# Designing a minibinder for a CRM domain

The binder covers a patch of its target made of two loops and one face of a helix, where a few hydrophobic side chains sit among exposed backbone and mostly acidic neighbours. The target is a CRM domain-containing protein from Gammaproteobacteria, and the sequence may be just one domain of it.

Target sequence: MAISNEQRKAYRAIGHQLNPIVTIASNGLTEGVIEELNRALDDHELIKIKVSVGDRELKKEVIAEVLKISKAELVQQIGNTALLIRRNPKAKPNLSNLKRL

Starting binder: GNERRREARRLVREYERELRELERRADRKYRESGNDEMRRKVRRNFRLFLQILRSAQRDGDIEDIRRLYRRFMRIFERYLRRQ

Folding the sequences together gives this model.
Amino acid sequence: MAISNEQRKAYRAIGHQLNPIVTIASNGLTEGVIEELNRALDDHELIKIKVSVGDRELKKEVIAEVLKISKAELVQQIGNTALLIRRNPKAKPNLSNLKRL
Amino acid sequence: GNERRREARRLVREYERELRELERRADRKYRESGNDEMRRKVRRNFRLFLQILRSAQRDGDIEDIRRLYRRFMRIFERYLRRQ
């Protein structure tokens, strides 16, 4: 099920305060970047990423690929940043951006 | 199953060959004009295109492979037309 409008609004409010924690840039979606992305989603559930590839059309495809490989959902995209959500029932409260509140 | 995965591999091999040729042409263009920034951008973006195509290949998603190829071709054609 896709996230509801109410959930999306709540995630955006939390996400406004977040800094990008994973950057996808010139080296692309390396194994290390993918591992970093999955760990960030496992720990924090709601994360902001930066996609700095210098081409608007490619940025769209990179974000689509990120969503596919991570199974995350896109909450919001502004410029070069994307806010992603992937819930983890086992996320520790002190690490989750959703559970610390 | 088997037939779809075989077709996906064939398509991606063909598309990678064509995109590599465009990448070589764009690299030559910007090398000759001394535009190192665009040379790096073309090379980096080509690597990303290959990663994304190979992901669609692993899924056996023929329609997505064709869609991605068309998108990437348009992007490289812009690089070749840019002054």

The 83-residue binder meets this patch with its second and third helices. Each variant is compared with the reference, meaning the best design so far, and every substitution is in the binder. All structures and binding outcomes here are computer predictions, not measurements.

1. Binder Asn45, on helix 2, rests against target Leu58. Would Asn45His help or hurt the predicted interaction? Result: it helps, and becomes the reference. Histidine keeps the Leu58 contact and adds a hydrogen bond to the backbone of target Val53. Its larger ring may fill this spot better than the short amide does.

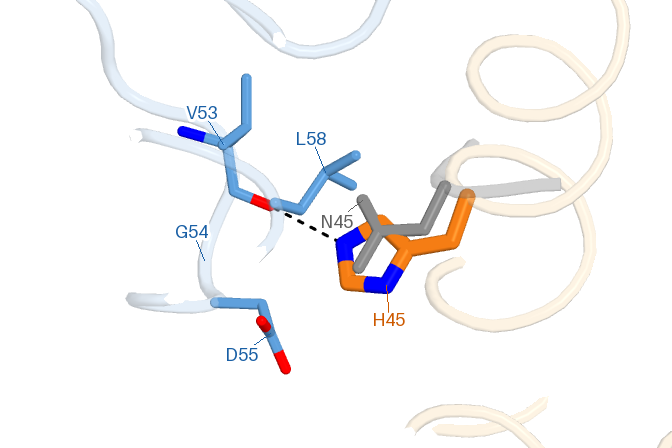
Asn45His near target Val53, Gly54, Asp55 and Leu58, with the old side chain gray, the new one orange and target residues blue. In every panel, a dashed line is a polar contact in that particular model; the text goes by what most predictions agree on, which may be fewer bonds.

2. Binder Glu23 has no lasting target contact, Arg44 lies against target Ser26, Arg47 grazes that serine, and Arg71 forms a salt bridge with target Glu61. Good or bad for predicted binding: Glu23Lys/Arg44Asp/Arg47Lys/Arg71Thr? Result: good, and all four carry forward. Asp44 hydrogen-bonds to Ser26, Lys23 and Lys47 make no stable contact, and Thr71 only brushes target Glu57 and Glu61. The set gains despite losing a salt bridge, but no single substitution can take the credit.

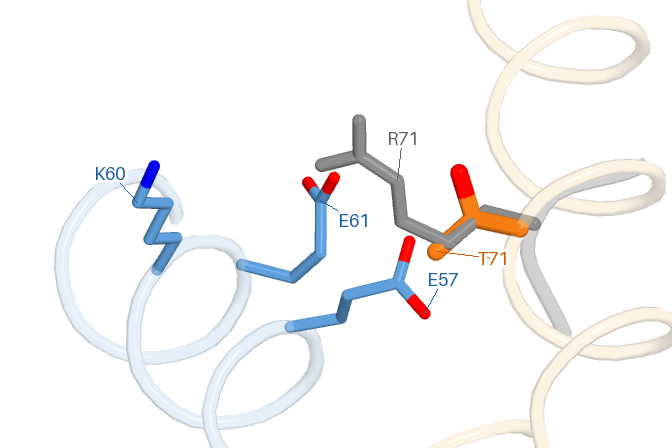
Arg71Thr beside target Glu57, Lys60 and Glu61.

3. Binder Leu48 nestles among target Gly28, Val53, Leu58 and Val62. Does Leu48Ile bring stronger predicted binding than the reference? Result: yes, stronger, and it becomes the new reference. Isoleucine gives up Val62 but keeps the rest. Binder Lys47 and Gln51 gain hydrogen bonds to target Asn27, and Gln51 meets Gly28, while binder Leu68 eases off target Glu61. Branching closer to the backbone may let helix 2 settle against the Asn27 loop.

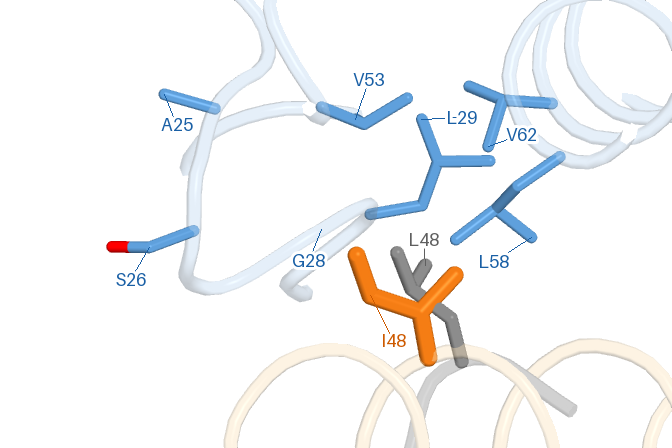
Leu48Ile among target residues including Gly28, Val53, Leu58 and Val62.

4. Gln83 ends the binder chain and has no lasting contact with the target. A quick check on Gln83Asn: predicted gain, loss or wash? Result: a wash, so the reference stands. Asparagine stays clear of the target too, and shortening a free polar side chain presumably changes little.

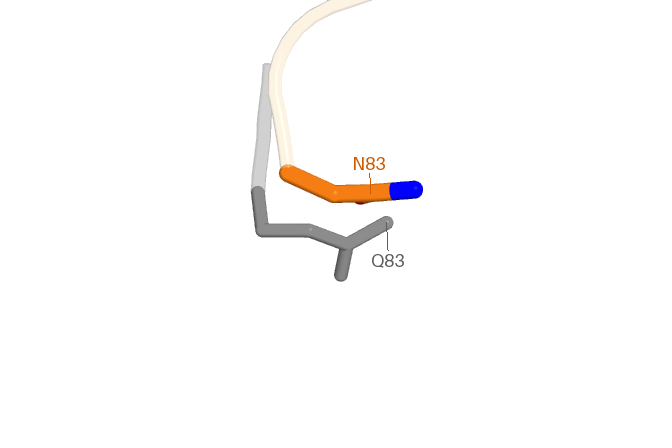
Gln83Asn, with no target residue near enough to draw.

5. Binder Lys41 donates a hydrogen bond to the backbone of target Gly54. Does Lys41Arg give the target a stronger predicted partner? Result: no, an equivalent one, and lysine stays. Arginine only skims Gly54, while binder Leu68 regains its contact with target Glu61. The lysine's hydrogen bond seems dispensable, at least when another long, positive side chain takes its place.

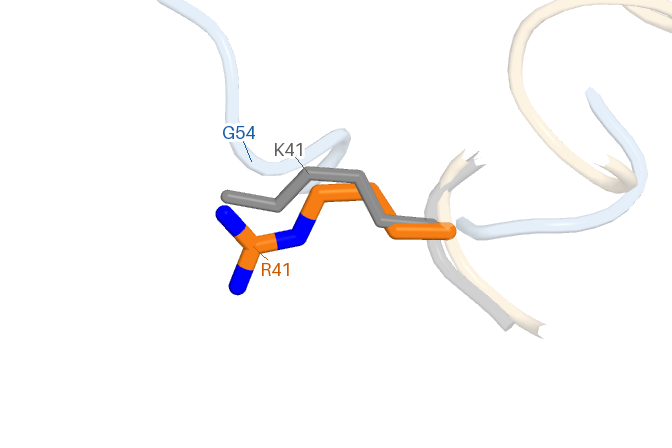
Lys41Arg beside target Gly54.

6. Binder Asp36 sits on helix 2, away from the interface. Does Asp36Glu reduce the predicted affinity? Result: no, it seems steady, and the reference is unchanged. Glutamate keeps the negative charge and also misses the target, so its extra length probably goes unnoticed.

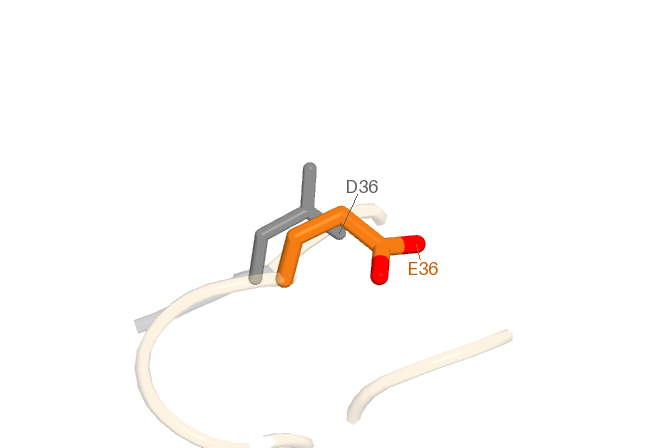
Asp36Glu, with no target residue within drawing range.

7. Binder Ile52 lies along the target helix, touching Glu61, Val62 and Glu65. Would Ile52Leu help or hurt in the model? Result: it hurts. Leucine keeps both glutamates but loses Val62. Binder Leu68 and Thr71 gain contacts with Glu61, yet Phe49 leaves target Leu58 and Lys41 loses its backbone hydrogen bond. The two isomers are the same size, so shape is the likely issue.

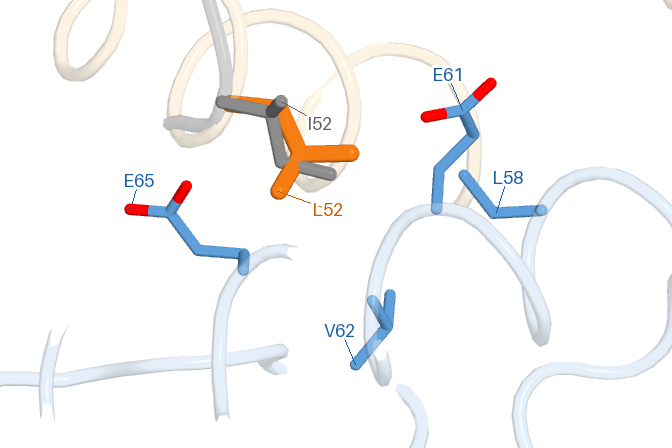
Ile52Leu against target Leu58, Glu61, Val62 and Glu65.

8. Binder Phe49 leans on target Leu58. Is Phe49His good or bad for modelled binding? Result: bad. Histidine still touches Leu58, so the contacts alone do not explain the drop. A smaller, more polar ring may simply be a poorer cover for a leucine.

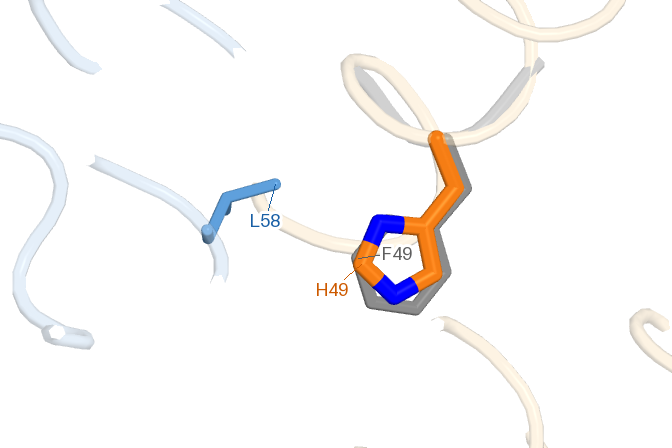
Phe49His next to target Leu58.

9. Binder Ile65, on helix 3, does not engage the target. Is Ile65Val expected to bind more strongly than the reference? Result: no, it matches the reference and is not adopted. Valine also stays off the target, though binder Leu68 moves against target Glu61. The binder appears to tolerate this small trim.

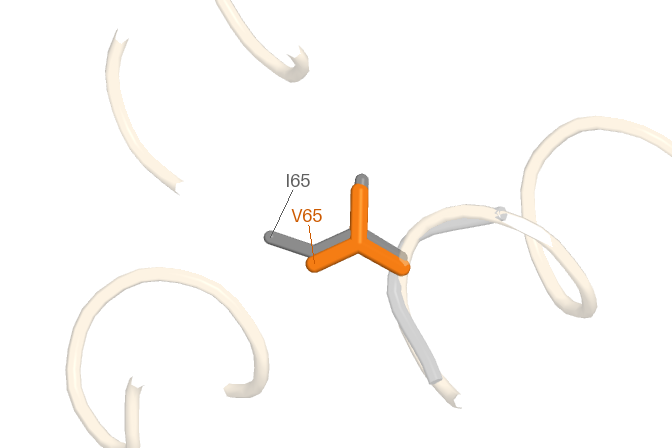
Ile65Val, with no target residue close enough to show.

10. Binder Ile48 contacts target Gly28, Val53 and Leu58, and Arg78 forms salt bridges with target Asp55 and Glu57. Binder Ala56 and Leu68 lightly touch target Lys68 and Glu61, respectively. Predicted gain, loss or wash for Ile48Asn/Ala56Glu/Leu68Tyr/Arg78His? Result: a large loss. The model cannot place this binder reliably, so there are no new contacts to read. A polar amide in a hydrophobic spot is one suspect and the removal of Arg78's charge another, but the four effects cannot be separated.

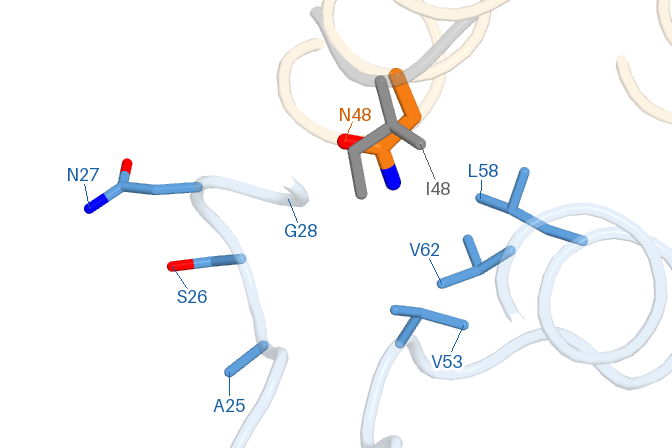
Ile48Asn laid onto the reference pose, near target Gly28, Val53, Leu58 and Val62.

11. Binder His45 touches target Leu58 and hydrogen-bonds to the Val53 backbone. Does His45Ile make a stronger partner in the prediction? Result: no, an equivalent one, and histidine stays. Isoleucine loses the hydrogen bond but contacts target Asp55 and Leu58, while binder Ile48 reaches target Ser26. Added packing may compensate, which suggests that histidine's hydrogen bond is only one way to improve on the original asparagine.

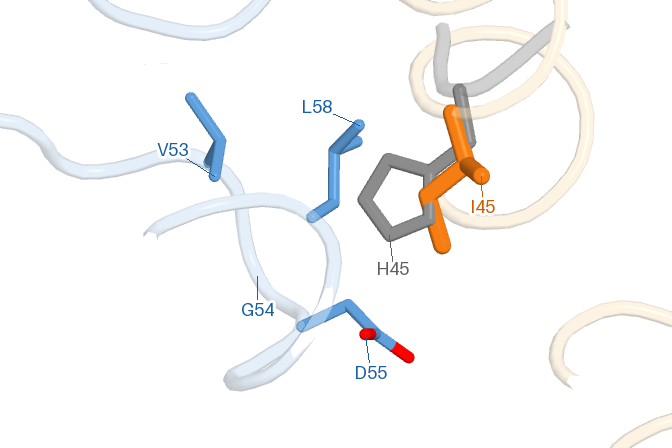
His45Ile near target Val53, Gly54, Asp55 and Leu58.

12. Binder Ile52 spans target Glu61, Val62 and Glu65. Does Ile52Val lower the computed affinity? Result: yes, it seems to fall. Valine retains only a faint contact with Glu65, and binder Leu68 settling against Glu61 does not make up the difference. Valine branches like isoleucine but is a carbon shorter, so this position seems to need reach as well as shape.

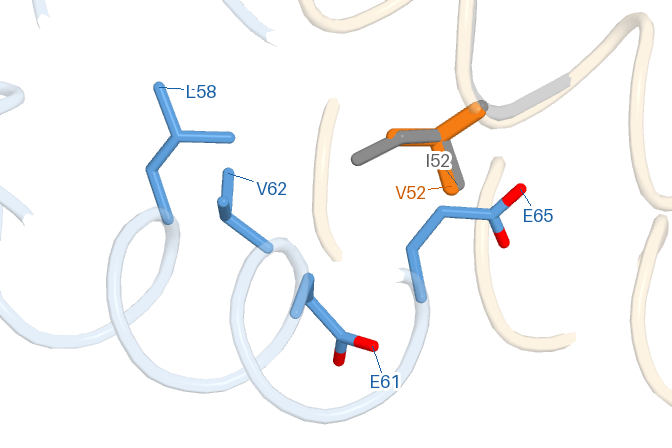
Ile52Val facing target Leu58, Glu61, Val62 and Glu65.

13. Binder Ile75, on helix 3, sits against target Glu57 and Leu58. Would Ile75Trp help or hurt predicted binding? Result: it hurts. Tryptophan trades those partners for target Asp55, which it touches and hydrogen-bonds. The salt bridge from binder Arg74 to Glu57 disappears, as does Lys41's bond to target Gly54. The ring is probably too bulky for the space beside Leu58.

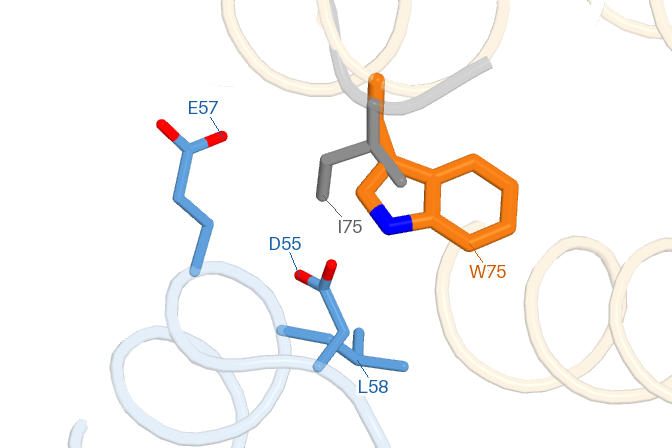
Ile75Trp beside target Asp55, Glu57 and Leu58.

14. In the reference, binder Asp44 rests against target Ser26. Good or bad in the model: Asp44Leu? Result: bad, by a large margin. Leucine touches target Ala25 as well as Ser26, but binder Lys47 and Gln51 lose their hydrogen bonds to target Asn27, and Lys41 loses its bond to Gly54. A hydrophobic side chain here may disturb how helix 2 meets the polar loop.

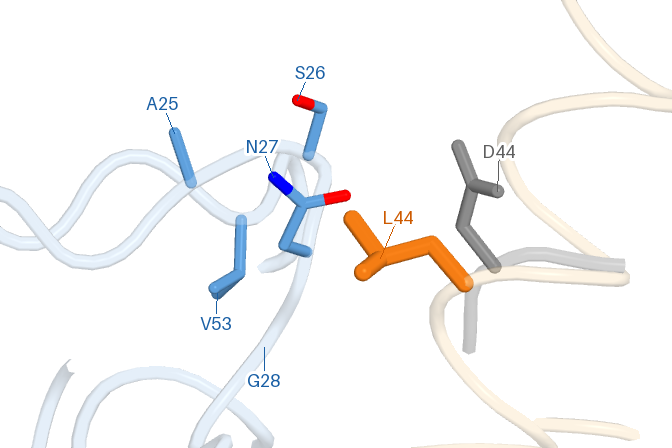
Asp44Leu near target Ala25, Ser26, Asn27, Gly28 and Val53.

15. Binder Ile48 fills the space between target Gly28, Val53 and Leu58. Does Ile48Arg strengthen predicted binding? Result: no, it weakens sharply, and no dependable arrangement of the complex emerges. A long, charged side chain is probably hard to bury on this nonpolar patch. That also makes Ile48Asn a more plausible contributor to the loss in variant 10, without proving it.

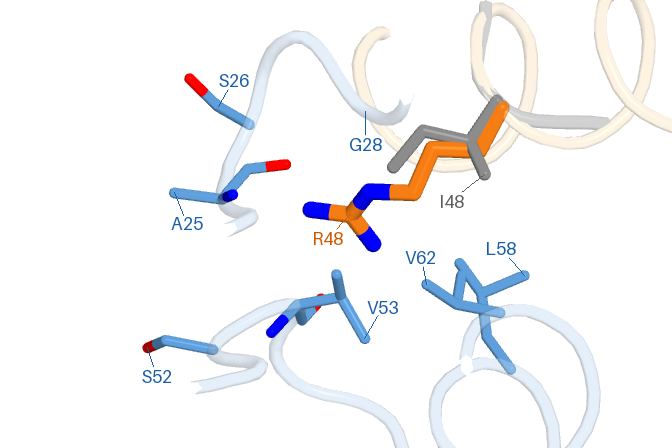
Ile48Arg laid onto the reference pose, among target residues including Gly28, Val53, Leu58 and Val62.

16. Binder Gln51 touches target Gly28 and hydrogen-bonds to the backbone of Asn27 and Leu29. Is Gln51Ser a computed gain, loss or wash? Result: a loss. Serine contacts Gly28 and Leu29 and keeps the Leu29 bond, but misses Asn27. Binder Ser55 and Ala56 gain contacts with target Glu65, and Ile48 with Ser26, while Ser55 loses its bond to target Lys68 and Lys41 its bond to Gly54. Glutamine's longer amide likely bridges the loop in a way serine cannot.

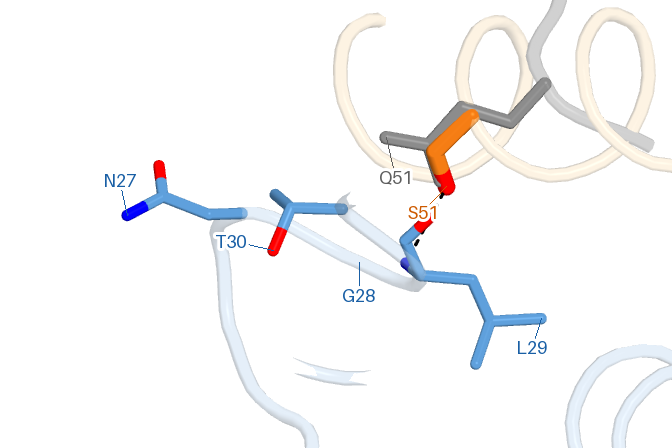
Gln51Ser along target Asn27, Gly28, Leu29 and Thr30.

17. Binder Leu68 makes only glancing contact with target Glu61. Does Leu68His offer the target a stronger predicted partner? Result: no, a weaker one. Histidine hydrogen-bonds to Glu61, and binder Asp64 gains a salt bridge with target Lys68, so the contacts do not account for the decline. Perhaps leucine matters for holding the binder's own helices together.

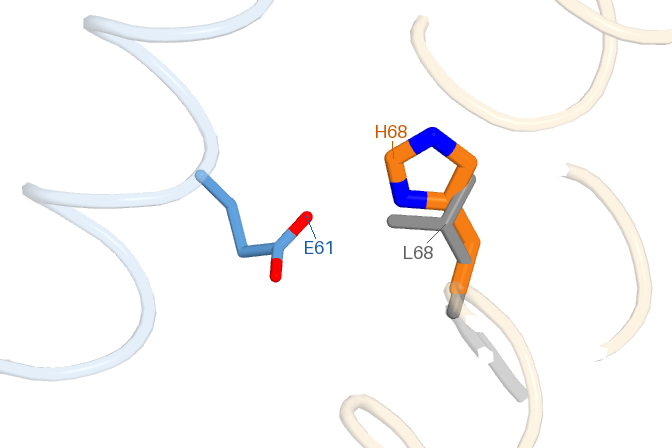
Leu68His beside target Glu61.

18. Binder Ile52 touches target Val62, between the acidic Glu61 and Glu65. Does Ile52Lys reduce the expected affinity? Result: yes, it appears to drop steeply, and the model finds no trustworthy binding position. Despite the nearby glutamates, this site seems to call for a snug hydrophobic fit, which a flexible, charged lysine cannot supply.

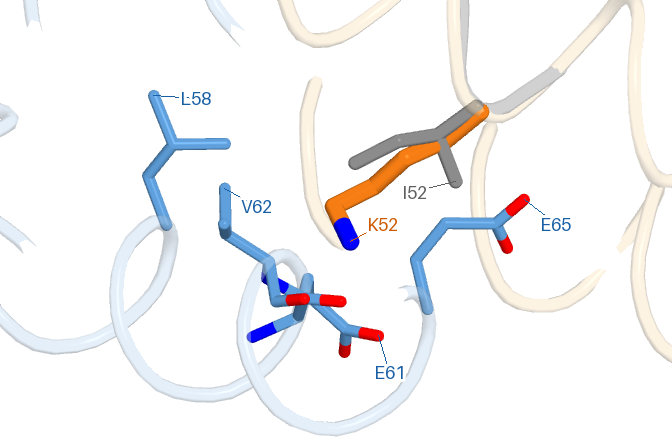
Ile52Lys laid onto the reference pose, near target Leu58, Glu61, Val62 and Glu65.

19. Binder Arg78 forms salt bridges with target Asp55 and Glu57. Would Arg78Lys help or hurt the modelled interaction? Result: neither, really, and arginine stays. Lysine pairs with the same acidic residues, suggesting that a positive charge on a long side chain is enough.

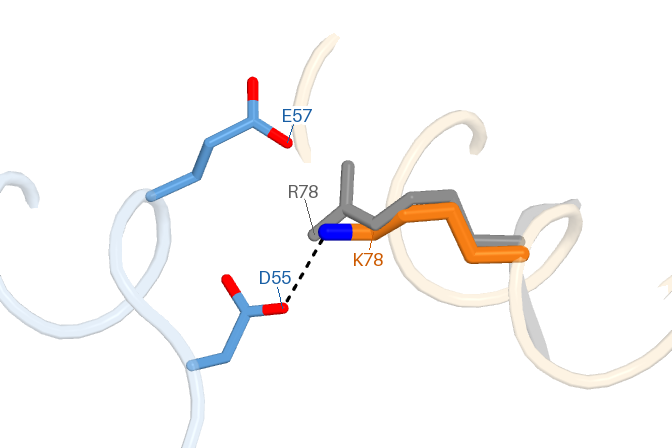
Arg78Lys beside target Asp55 and Glu57.

The best design overall is variant 3, which carries Glu23Lys/Arg44Asp/Asn45His/Arg47Lys/Leu48Ile/Arg71Thr. It is predicted to bind far better than the starting design, and its interface is modelled with confidence.

Final binder: GNERRREARRLVREYERELRELKRRADRKYRESGNDEMRRKVRDHFKIFLQILRSAQRDGDIEDIRRLYRTFMRIFERYLRRQ

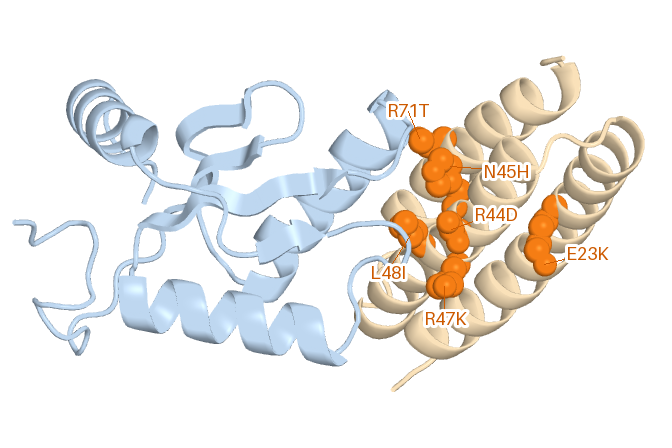
The final complex, with the target pale blue, the binder pale orange and side chains that differ from the start as orange spheres.

What does this target want from a binder? The predictions favor a closely fitted hydrophobic centre over target Val53, Leu58 and Val62. Isoleucine does best among the residues tried at binder positions 48 and 52, where even leucine falls short. Phe49 and Ile75 help cover target Leu58, and position 45 accepts either histidine or isoleucine.

Around that centre, the predictions favor polar partners. Binder Asp44, Lys47 and Gln51 meet the target loop from Ser26 to Leu29, with glutamine's reach preferred over serine's. Binder Arg67, Arg74 and either arginine or lysine at 78 face the target's acidic Glu61, Glu57 and Asp55. Binder Ser55 and Asp59 also engage target Glu65 and Lys68, though neither was varied.

The substitutions to avoid, by these predictions, are above all a positive charge at binder position 48 or 52 and leucine at 44, followed by valine at 52, tryptophan at 75 and histidine at 49 or 68. Conservative changes away from the interface make little difference, and a new hydrogen bond is no guarantee of better predicted binding.